Side-chain swaps in a minibinder for a cyanobacterial methyltransferase

The surface in question belongs to a methyltransferase from Cyanophyceae and takes in two helical stretches, a strand and the neighbouring loops. A 78-residue minibinder covers it with two helices. Every structure and outcome here is a computed view of the interface, and none comes from the lab.

Target sequence: MGEIRSVPETIRPGEVFAQRGDFDRGIRTLLSHYDQLLTALSLCVPTETQRVLDLGCGTGNLSARILQRLPQAQITAMDYSPQMLCHAQAKLPPAQTTFITTDFGVWALHPELFPTLAPVDACVSSLAIHHLTHDMKQQLFRQIFAHLRPGGCFWNADPVLAVHPQSTALYQRVRQELTPTEPIPERGTVQSCGYSSQDQLATLAEHLDWLKAAGFAGVDAVWQYFGWAIFGGYVPE

Starting binder: MEQIKFYLKMLKNNFKLQKNIPKLAKKTIEEIKKLGEGDKEEIKKKLEKLEALIYVFELVKEHIKEIIKQLFEEVKKQ

Here is the predicted structure of the unmutated complex.
Amino acid sequence: MGEIRSVPETIRPGEVFAQRGDFDRGIRTLLSHYDQLLTALSLCVPTETQRVLDLGCGTGNLSARILQRLPQAQITAMDYSPQMLCHAQAKLPPAQTTFITTDFGVWALHPELFPTLAPVDACVSSLAIHHLTHDMKQQLFRQIFAHLRPGGCFWNADPVLAVHPQSTALYQRVRQELTPTEPIPERGTVQSCGYSSQDQLATLAEHLDWLKAAGFAGVDAVWQYFGWAIFGGYVPE
Amino acid sequence: MEQIKFYLKMLKNNFKLQKNIPKLAKKTIEEIKKLGEGDKEEIKKKLEKLEALIYVFELVKEHIKEIIKQLFEEVKKQ
Repeated sequence: MGEIRSVPETIRPGEVFAQRGDFDRGIRTLLSHYDQLLTALSLCVPTETQRVLDLGCGTGNLSARILQRLPQAQITAMDYSPQMLCHAQAKLPPAQTTFITTDFGVWALHPELFPTLAPVDACVSSLAIHHLTHDMKQQLFRQIFAHLRPGGCFWNADPVLAVHPQSTALYQRVRQELTPTEPIPERGTVQSCGYSSQDQLATLAEHLDWLKAAGFAGVDAVWQYFGWAIFGGYVPE
Repeated sequence: MEQIKFYLKMLKNNFKLQKNIPKLAKKTIEEIKKLGEGDKEEIKKKLEKLEALIYVFELVKEHIKEIIKQLFEEVKKQ
């Protein structure tokens, strides 16, 4: 009997909770350090930043924090989920926010389909890029580099793999200890589609190497909590 | 009414995006026509781009369907 190919069970936390209308509470249950991670990520954006691209913006939590710090900023918020963007639209000031409903893998591979998306000073992403394959991550980093103005920056918060099996076991134990043991919500069959639905996690070192290969300078990680990290770089002047 | 206006804007923008995909495909076909026997790898790359554009067309169609579904739900909320 041949193997049955099923839809991957990997479901983005935002999609599960958006279908239930409860993302902001649900994500805090799954990631006990969610608010700390977003605060740290928002602090990476330079104080003079004018234009920001938020990739996989979800309900707009990261963008909201950025606008609280930087009331002059203009956000372009990209997400593939209409439901998440509807929540983000209700949360974010309309005079400072432009929304794009698309899979950001489409933008990464076919940027000519988005001719009105102007260059930005900073690109940010939280808990979204890990949904891509390794090849798509590399292509996305190249497109982000090309889309940033000289001197602009990219900062990403995502899960990362450990390098050593002992560290892998440590990350897994910590995740279990910090995450409630209650049942994961029941899953229906979800048709997998899009570039951002094919999770391939990578080590921190792999991400840093891919950023350097894309042309970023000053590539570094500025925050790590076990299997979660904030990393990024700058486009040379 | 504000949510309905927002979903209608999404819908308009995604129909525009979908209209532009065949234009990009046509441009890619014309680029292939200009290539010769010594360009086998470049032709293969452009054919792969055409395959990817079919997939993108289907993705945008599914997004449009989802936006329309949300519009129906918003109308029910009156």

Each variant makes one swap in the binder and is compared with the parent sequence, meaning the best design up to that point.

Problem. What does Y7W, in the first helix, do to binding?

Solution. Predicted binding falls sharply. Like the tyrosine, Trp7 rests on target Pro82 and Cys86, but binder Gln3 and Gln70 lose their contacts with that target helix, while Tyr55 and Leu59 gain others elsewhere. The larger ring may fit less well, though the contacts do not explain so large a drop.

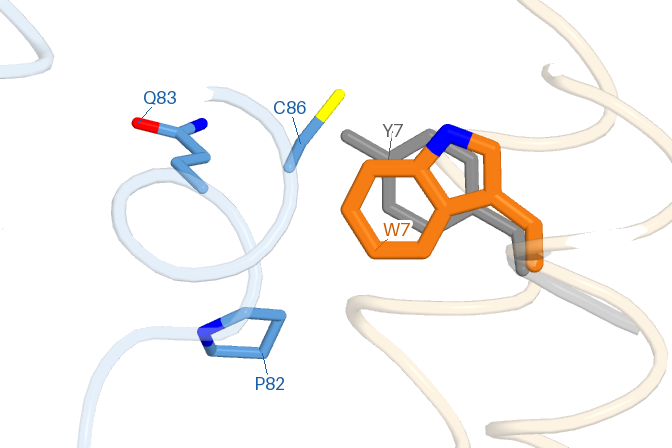
Y7W beside target Pro82, Gln83 and Cys86, with the old side chain gray, the new one orange and target residues blue. Throughout, dashed lines are the polar contacts of just the one model drawn; the discussion ignores those that don't recur across predictions.

Problem. Is F6E, in the first helix, a stronger or a weaker candidate?

Solution. Much weaker, by prediction. Phe6 lies against target Leu85, Cys86, Gln89 and Phe99. Glu6 touches only target Pro94, and the binder shifts, taking its Tyr7 and Met10 off target Pro82. A charged side chain probably cannot replace the ring on this largely nonpolar patch.

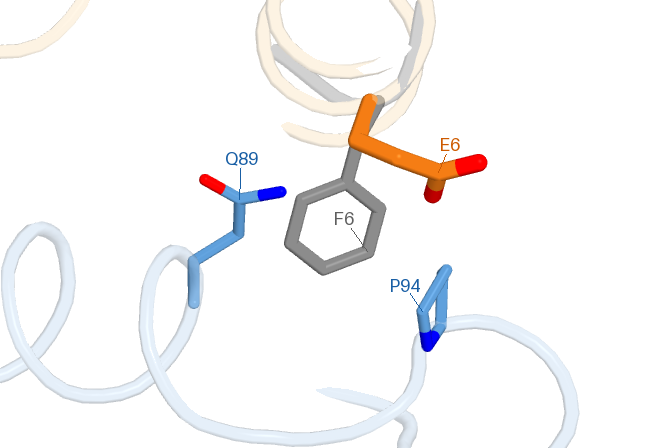
F6E near target Gln89 and Pro94, with the old binder overlaid on the new pose.

Problem. Can N13D go into the first helix without costing binding?

Solution. Yes, binding is expected to improve, and N13D joins the parent sequence. Neither Asn13 nor Asp13 keeps steady contact with the target. The added negative charge may act indirectly on this lysine-rich helix, but the contacts offer no explanation.

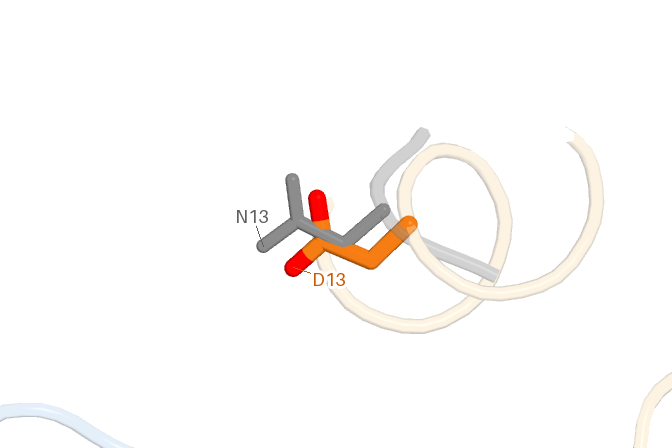
N13D, with no target residue close enough to draw.

Problem. With N14Q in the first helix, does the binder hold on any differently?

Solution. Yes, its modelled hold weakens. Both Asn14 and Gln14 hydrogen-bond to the backbone of target Thr101. However, the binder shifts: its Ile21 leaves target Leu113, and its Tyr55 leaves target Gly194 and Tyr195. Keeping that bond with a longer side chain may push the helix out of place.

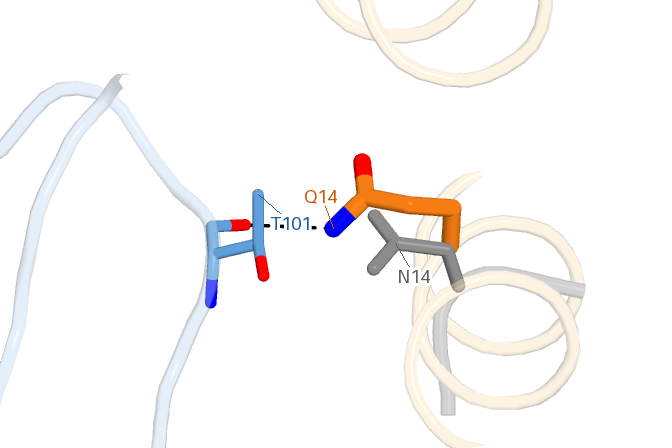
N14Q beside target Thr101.

Problem. How does K49Y, in the second helix, affect binding?

Solution. Predicted binding is reduced. Lys49 forms a salt bridge with target Glu112. Tyr49 hydrogen-bonds to it instead and touches target Met1, Ile4 and His110, while binder Tyr55 and Leu59 lose contacts with target Gly194. The extra packing apparently does not repay these losses and the missing charge pair.

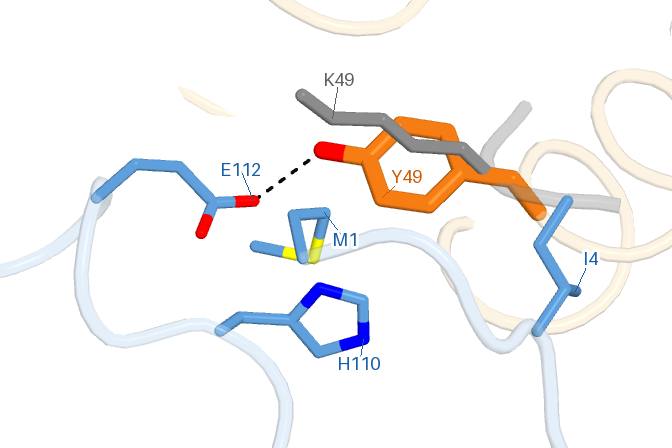
K49Y with target Met1, Ile4, His110 and Glu112.

Problem. Would Y7E make a stronger or a weaker candidate?

Solution. Far weaker, the prediction suggests. The tyrosine's packing on target Pro82 and Cys86 disappears, and Glu7 only grazes target Gln89. The binder moves, and its Met10 and Ile21 lose target Leu85 and Leu113, respectively. Since tryptophan also fares badly, the site seems to favor a ring of about tyrosine's size.

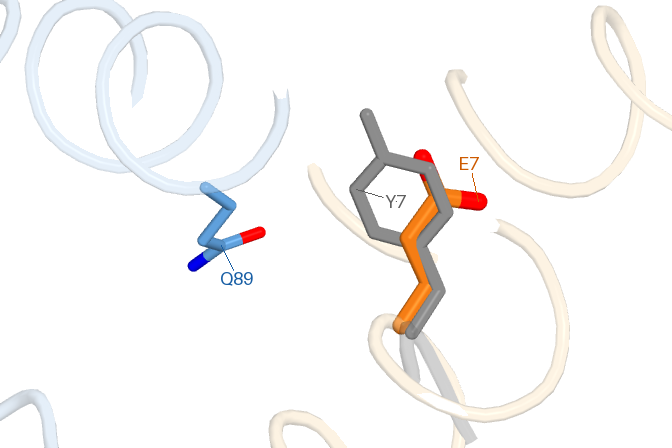
Y7E near target Gln89, with the old binder overlaid on the new pose.

Problem. Can F6A be made without worrying about binding?

Solution. No, binding is predicted to drop. Ala6 gives up the ring's contacts with target Leu85, Cys86, Gln89 and Phe99, and meets target Pro94 in a different binding pose. A methyl group is nonpolar but presumably too small to cover the patch.

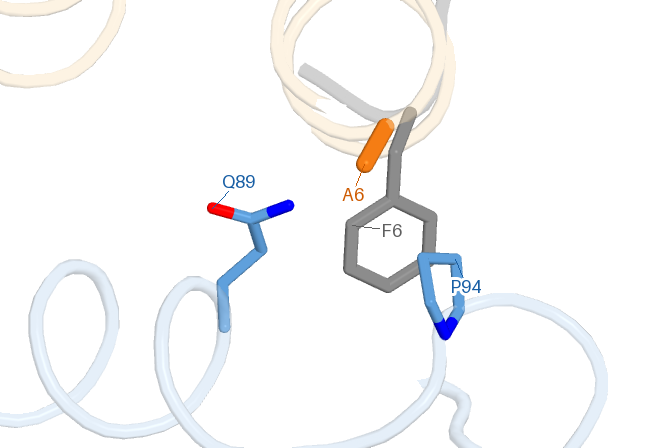
F6A near target Gln89 and Pro94, with the old binder overlaid on the new pose.

Problem. Does N20Q, in the first helix, change the binder's hold?

Solution. Yes, the computed hold is weaker. Asn20 and Gln20 both merely brush target Leu113. The swap keeps the amide and adds one methylene, and the contacts leave the loss unexplained.

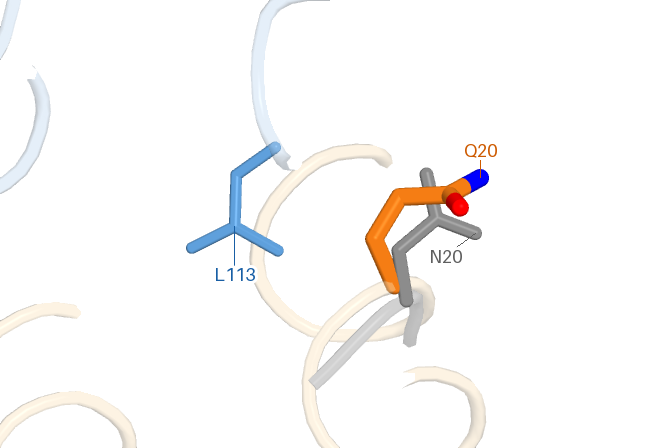
N20Q beside target Leu113.

Problem. What is the consequence of F6H for binding?

Solution. Predicted binding is greatly reduced. His6 hydrogen-bonds to target Gln89 and touches Pro94, but abandons target Leu85, Cys86 and Phe99. As the binder shifts, its Gln3 and Tyr7 also bond to target Gln89, and Tyr7 leaves target Pro82 and Cys86. Alongside glutamate and alanine, this suggests that position 6 needs nonpolar bulk, which a polar ring does not supply.

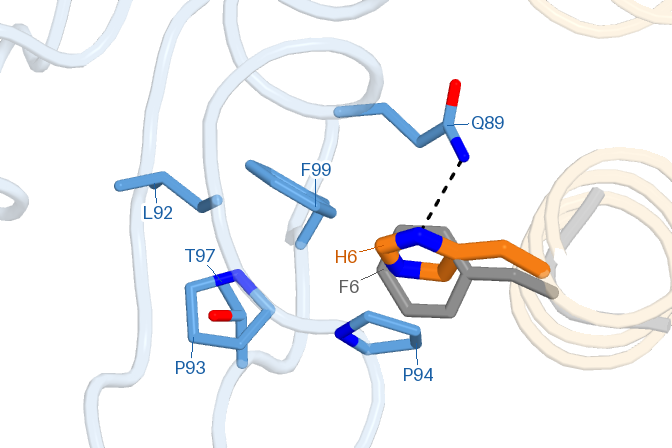
F6H near target Gln89, Pro94 and Phe99, with the old binder overlaid on the new pose.

Problem. Is A52S, in the second helix, a stronger or a weaker candidate?

Solution. Stronger, by prediction, so the parent sequence now carries A52S as well as N13D. Ala52 only skims target His110 and Tyr195, whereas Ser52 hydrogen-bonds to His110. Binder Gln70 gains target Pro82, while binder Gln3 and Met10 lose target Cys86 and Leu85, respectively. The likely benefit is a polar partner for the histidine with little added bulk.

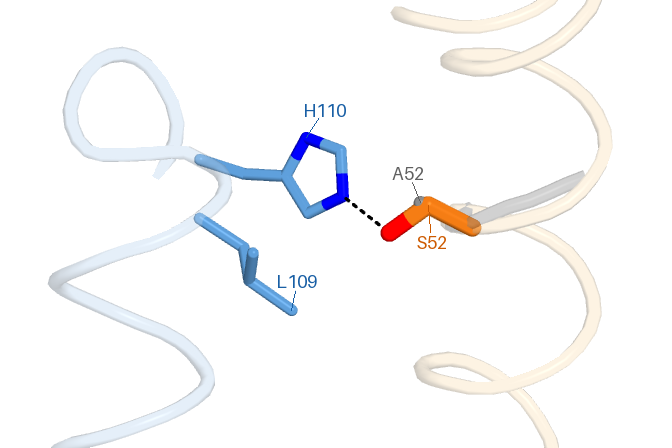
A52S beside target Leu109 and His110, with the old binder overlaid on the new pose.

Problem. Can L53I go into the second helix without losing binding?

Solution. Yes, binding is expected to hold steady, and the parent sequence stays as it is. Leu53 sits against target His110, which Ile53 scarcely reaches. Binder Leu24 and Lys49 pick up contacts with that histidine, perhaps compensating.

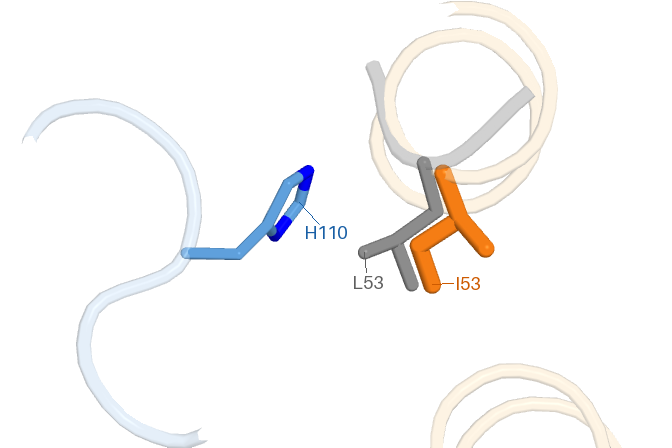
L53I beside target His110.

Problem. With Q70Y in the second helix, is the hold any different?

Solution. Not really; the modelled hold is as before, and the swap is not kept. Tyr70 retains the glutamine's packing on target Pro82 and Gln83 but loses its hydrogen bond to the Gln83 backbone. Among other changes, binder Glu66 gains a hydrogen bond to target Tyr80, possibly evening things out.

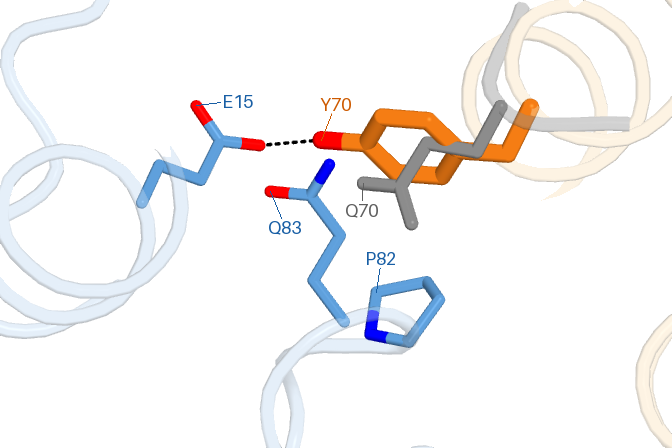
Q70Y with target Glu15, Pro82 and Gln83.

Problem. How does binding respond to Q70M?

Solution. Predicted binding is essentially unaltered, and the parent sequence keeps glutamine. Met70 touches target Gln83 but loses Pro82 and the backbone hydrogen bond, while binder Met10 regains target Leu85. With two different replacements tolerated, that bond seems dispensable.

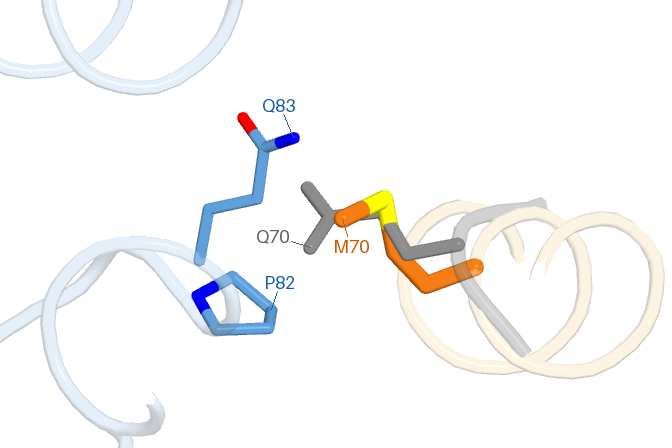
Q70M beside target Pro82 and Gln83.

Problem. Would L59M, in the second helix, be a stronger or a weaker candidate?

Solution. Neither; it is predicted to be about equivalent and is not carried forward. Leu59 makes only glancing contact with target Val106, while the longer, flexible Met59 packs against target Asp103 and Val106. More contact here evidently need not mean a better design.

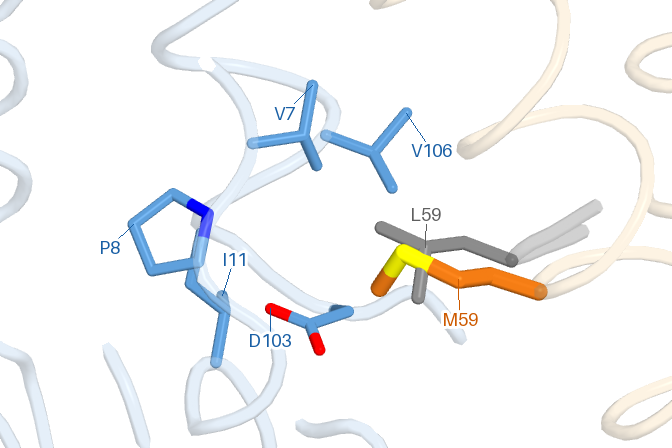
L59M with target Val7, Pro8, Ile11, Asp103 and Val106.

Problem. Can H63I be made in the second helix without costing binding?

Solution. Yes, predicted binding stays about level, though the swap is not adopted. His63 hydrogen-bonds to the backbone of target Tyr80 and lies against Tyr80, Thr101 and Thr102. Ile63 loses the bond and only brushes target Tyr80, Pro82 and Thr101. New contacts from binder Gln3, Met10 and Lys49 may offset this.

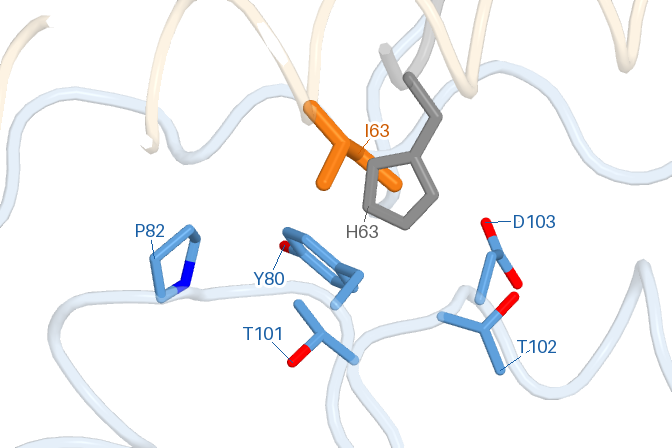
H63I with target Tyr80, Pro82, Thr101, Thr102 and Asp103.

Problem. Does S52M change how the binder holds on?

Solution. Yes, the computed hold weakens. Met52 trades the serine's hydrogen bond with target His110 for packing on target Pro8 and Leu109. Serine outperforms both alanine and methionine, which supports the inference that its hydroxyl matters.

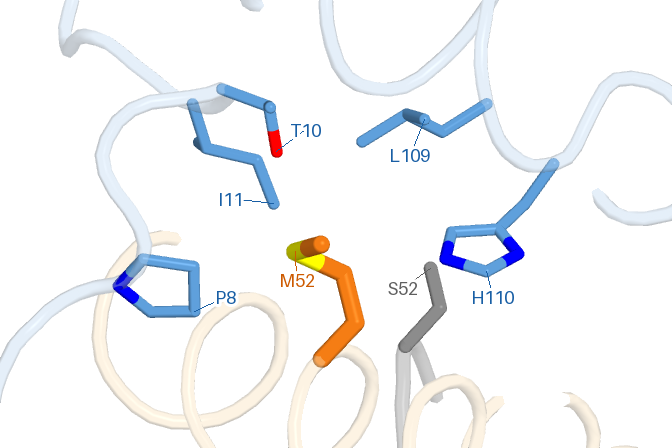
S52M with target Pro8, Leu109 and His110.

Problem. What does K45R, in the second helix, mean for binding?

Solution. Predicted binding is about the same, so lysine stays. The swap preserves the positive charge, and neither side chain has a lasting target contact. Binder Lys49 gains packing on target His110, with no evident benefit.

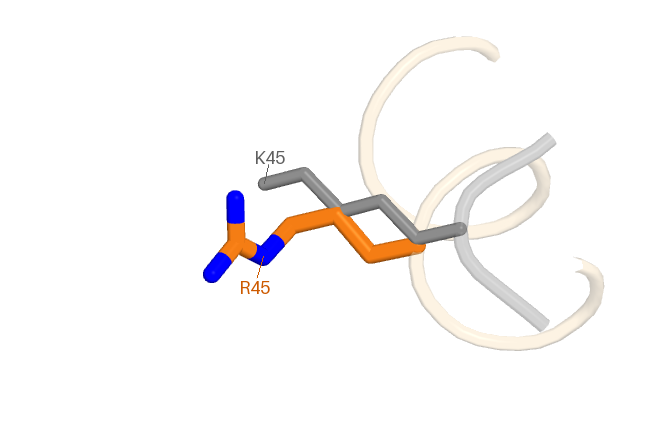
K45R, with no target residue close enough to draw.

Problem. Is Q18L, in the first helix, a stronger or a weaker candidate?

Solution. Neither, by prediction, and the parent sequence stands. Neither Gln18 nor Leu18 steadily touches the target, so the added nonpolar surface seems to find no partner there. Binder Tyr55 gains a contact with target Ser6, to little apparent effect.

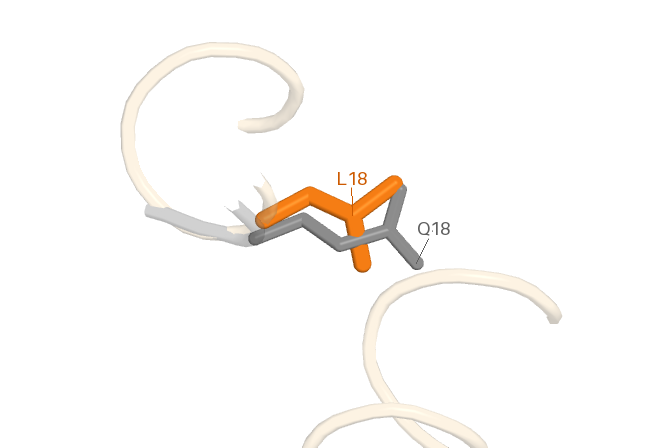
Q18L, with no target residue close enough to draw.

The best design overall carries N13D and A52S. It is predicted to bind far better than the starting binder, and its interface is modelled with confidence.

Final binder: MEQIKFYLKMLKDNFKLQKNIPKLAKKTIEEIKKLGEGDKEEIKKKLEKLESLIYVFELVKEHIKEIIKQLFEEVKKQ

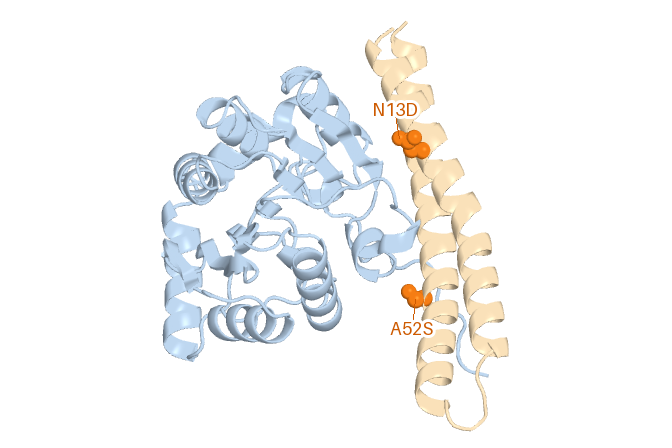
The final complex, with the target pale blue, the binder pale orange and the side chains that differ from the start shown as orange spheres.

For this target, the predictions favor two aromatic anchors on the binder's first helix: Phe6 on the patch around target Leu85, Cys86 and Phe99, and Tyr7 on target Pro82 and Cys86. They favor Asn14 for the backbone of target Thr101, the positive Lys49 for target Glu112, and the small, polar Ser52 for target His110. Asp13 and Asn20 are also preferred, for reasons the contacts do not reveal.

Binder Met10, Leu17, Ile21, Leu24, Val56 and Ile67 add nonpolar packing on target residues including Pro82, Val106, Leu113 and Phe114, though no swap tests them. Binder positions 18, 45, 53, 59, 63 and 70 tolerate the replacements tried, without gain. The predictions argue against small or polar residues at binder position 6, glutamate or tryptophan at 7, a longer amide at 14 or 20, and giving up the salt bridge at 49 or the hydrogen bond at 52 for bulkier packing.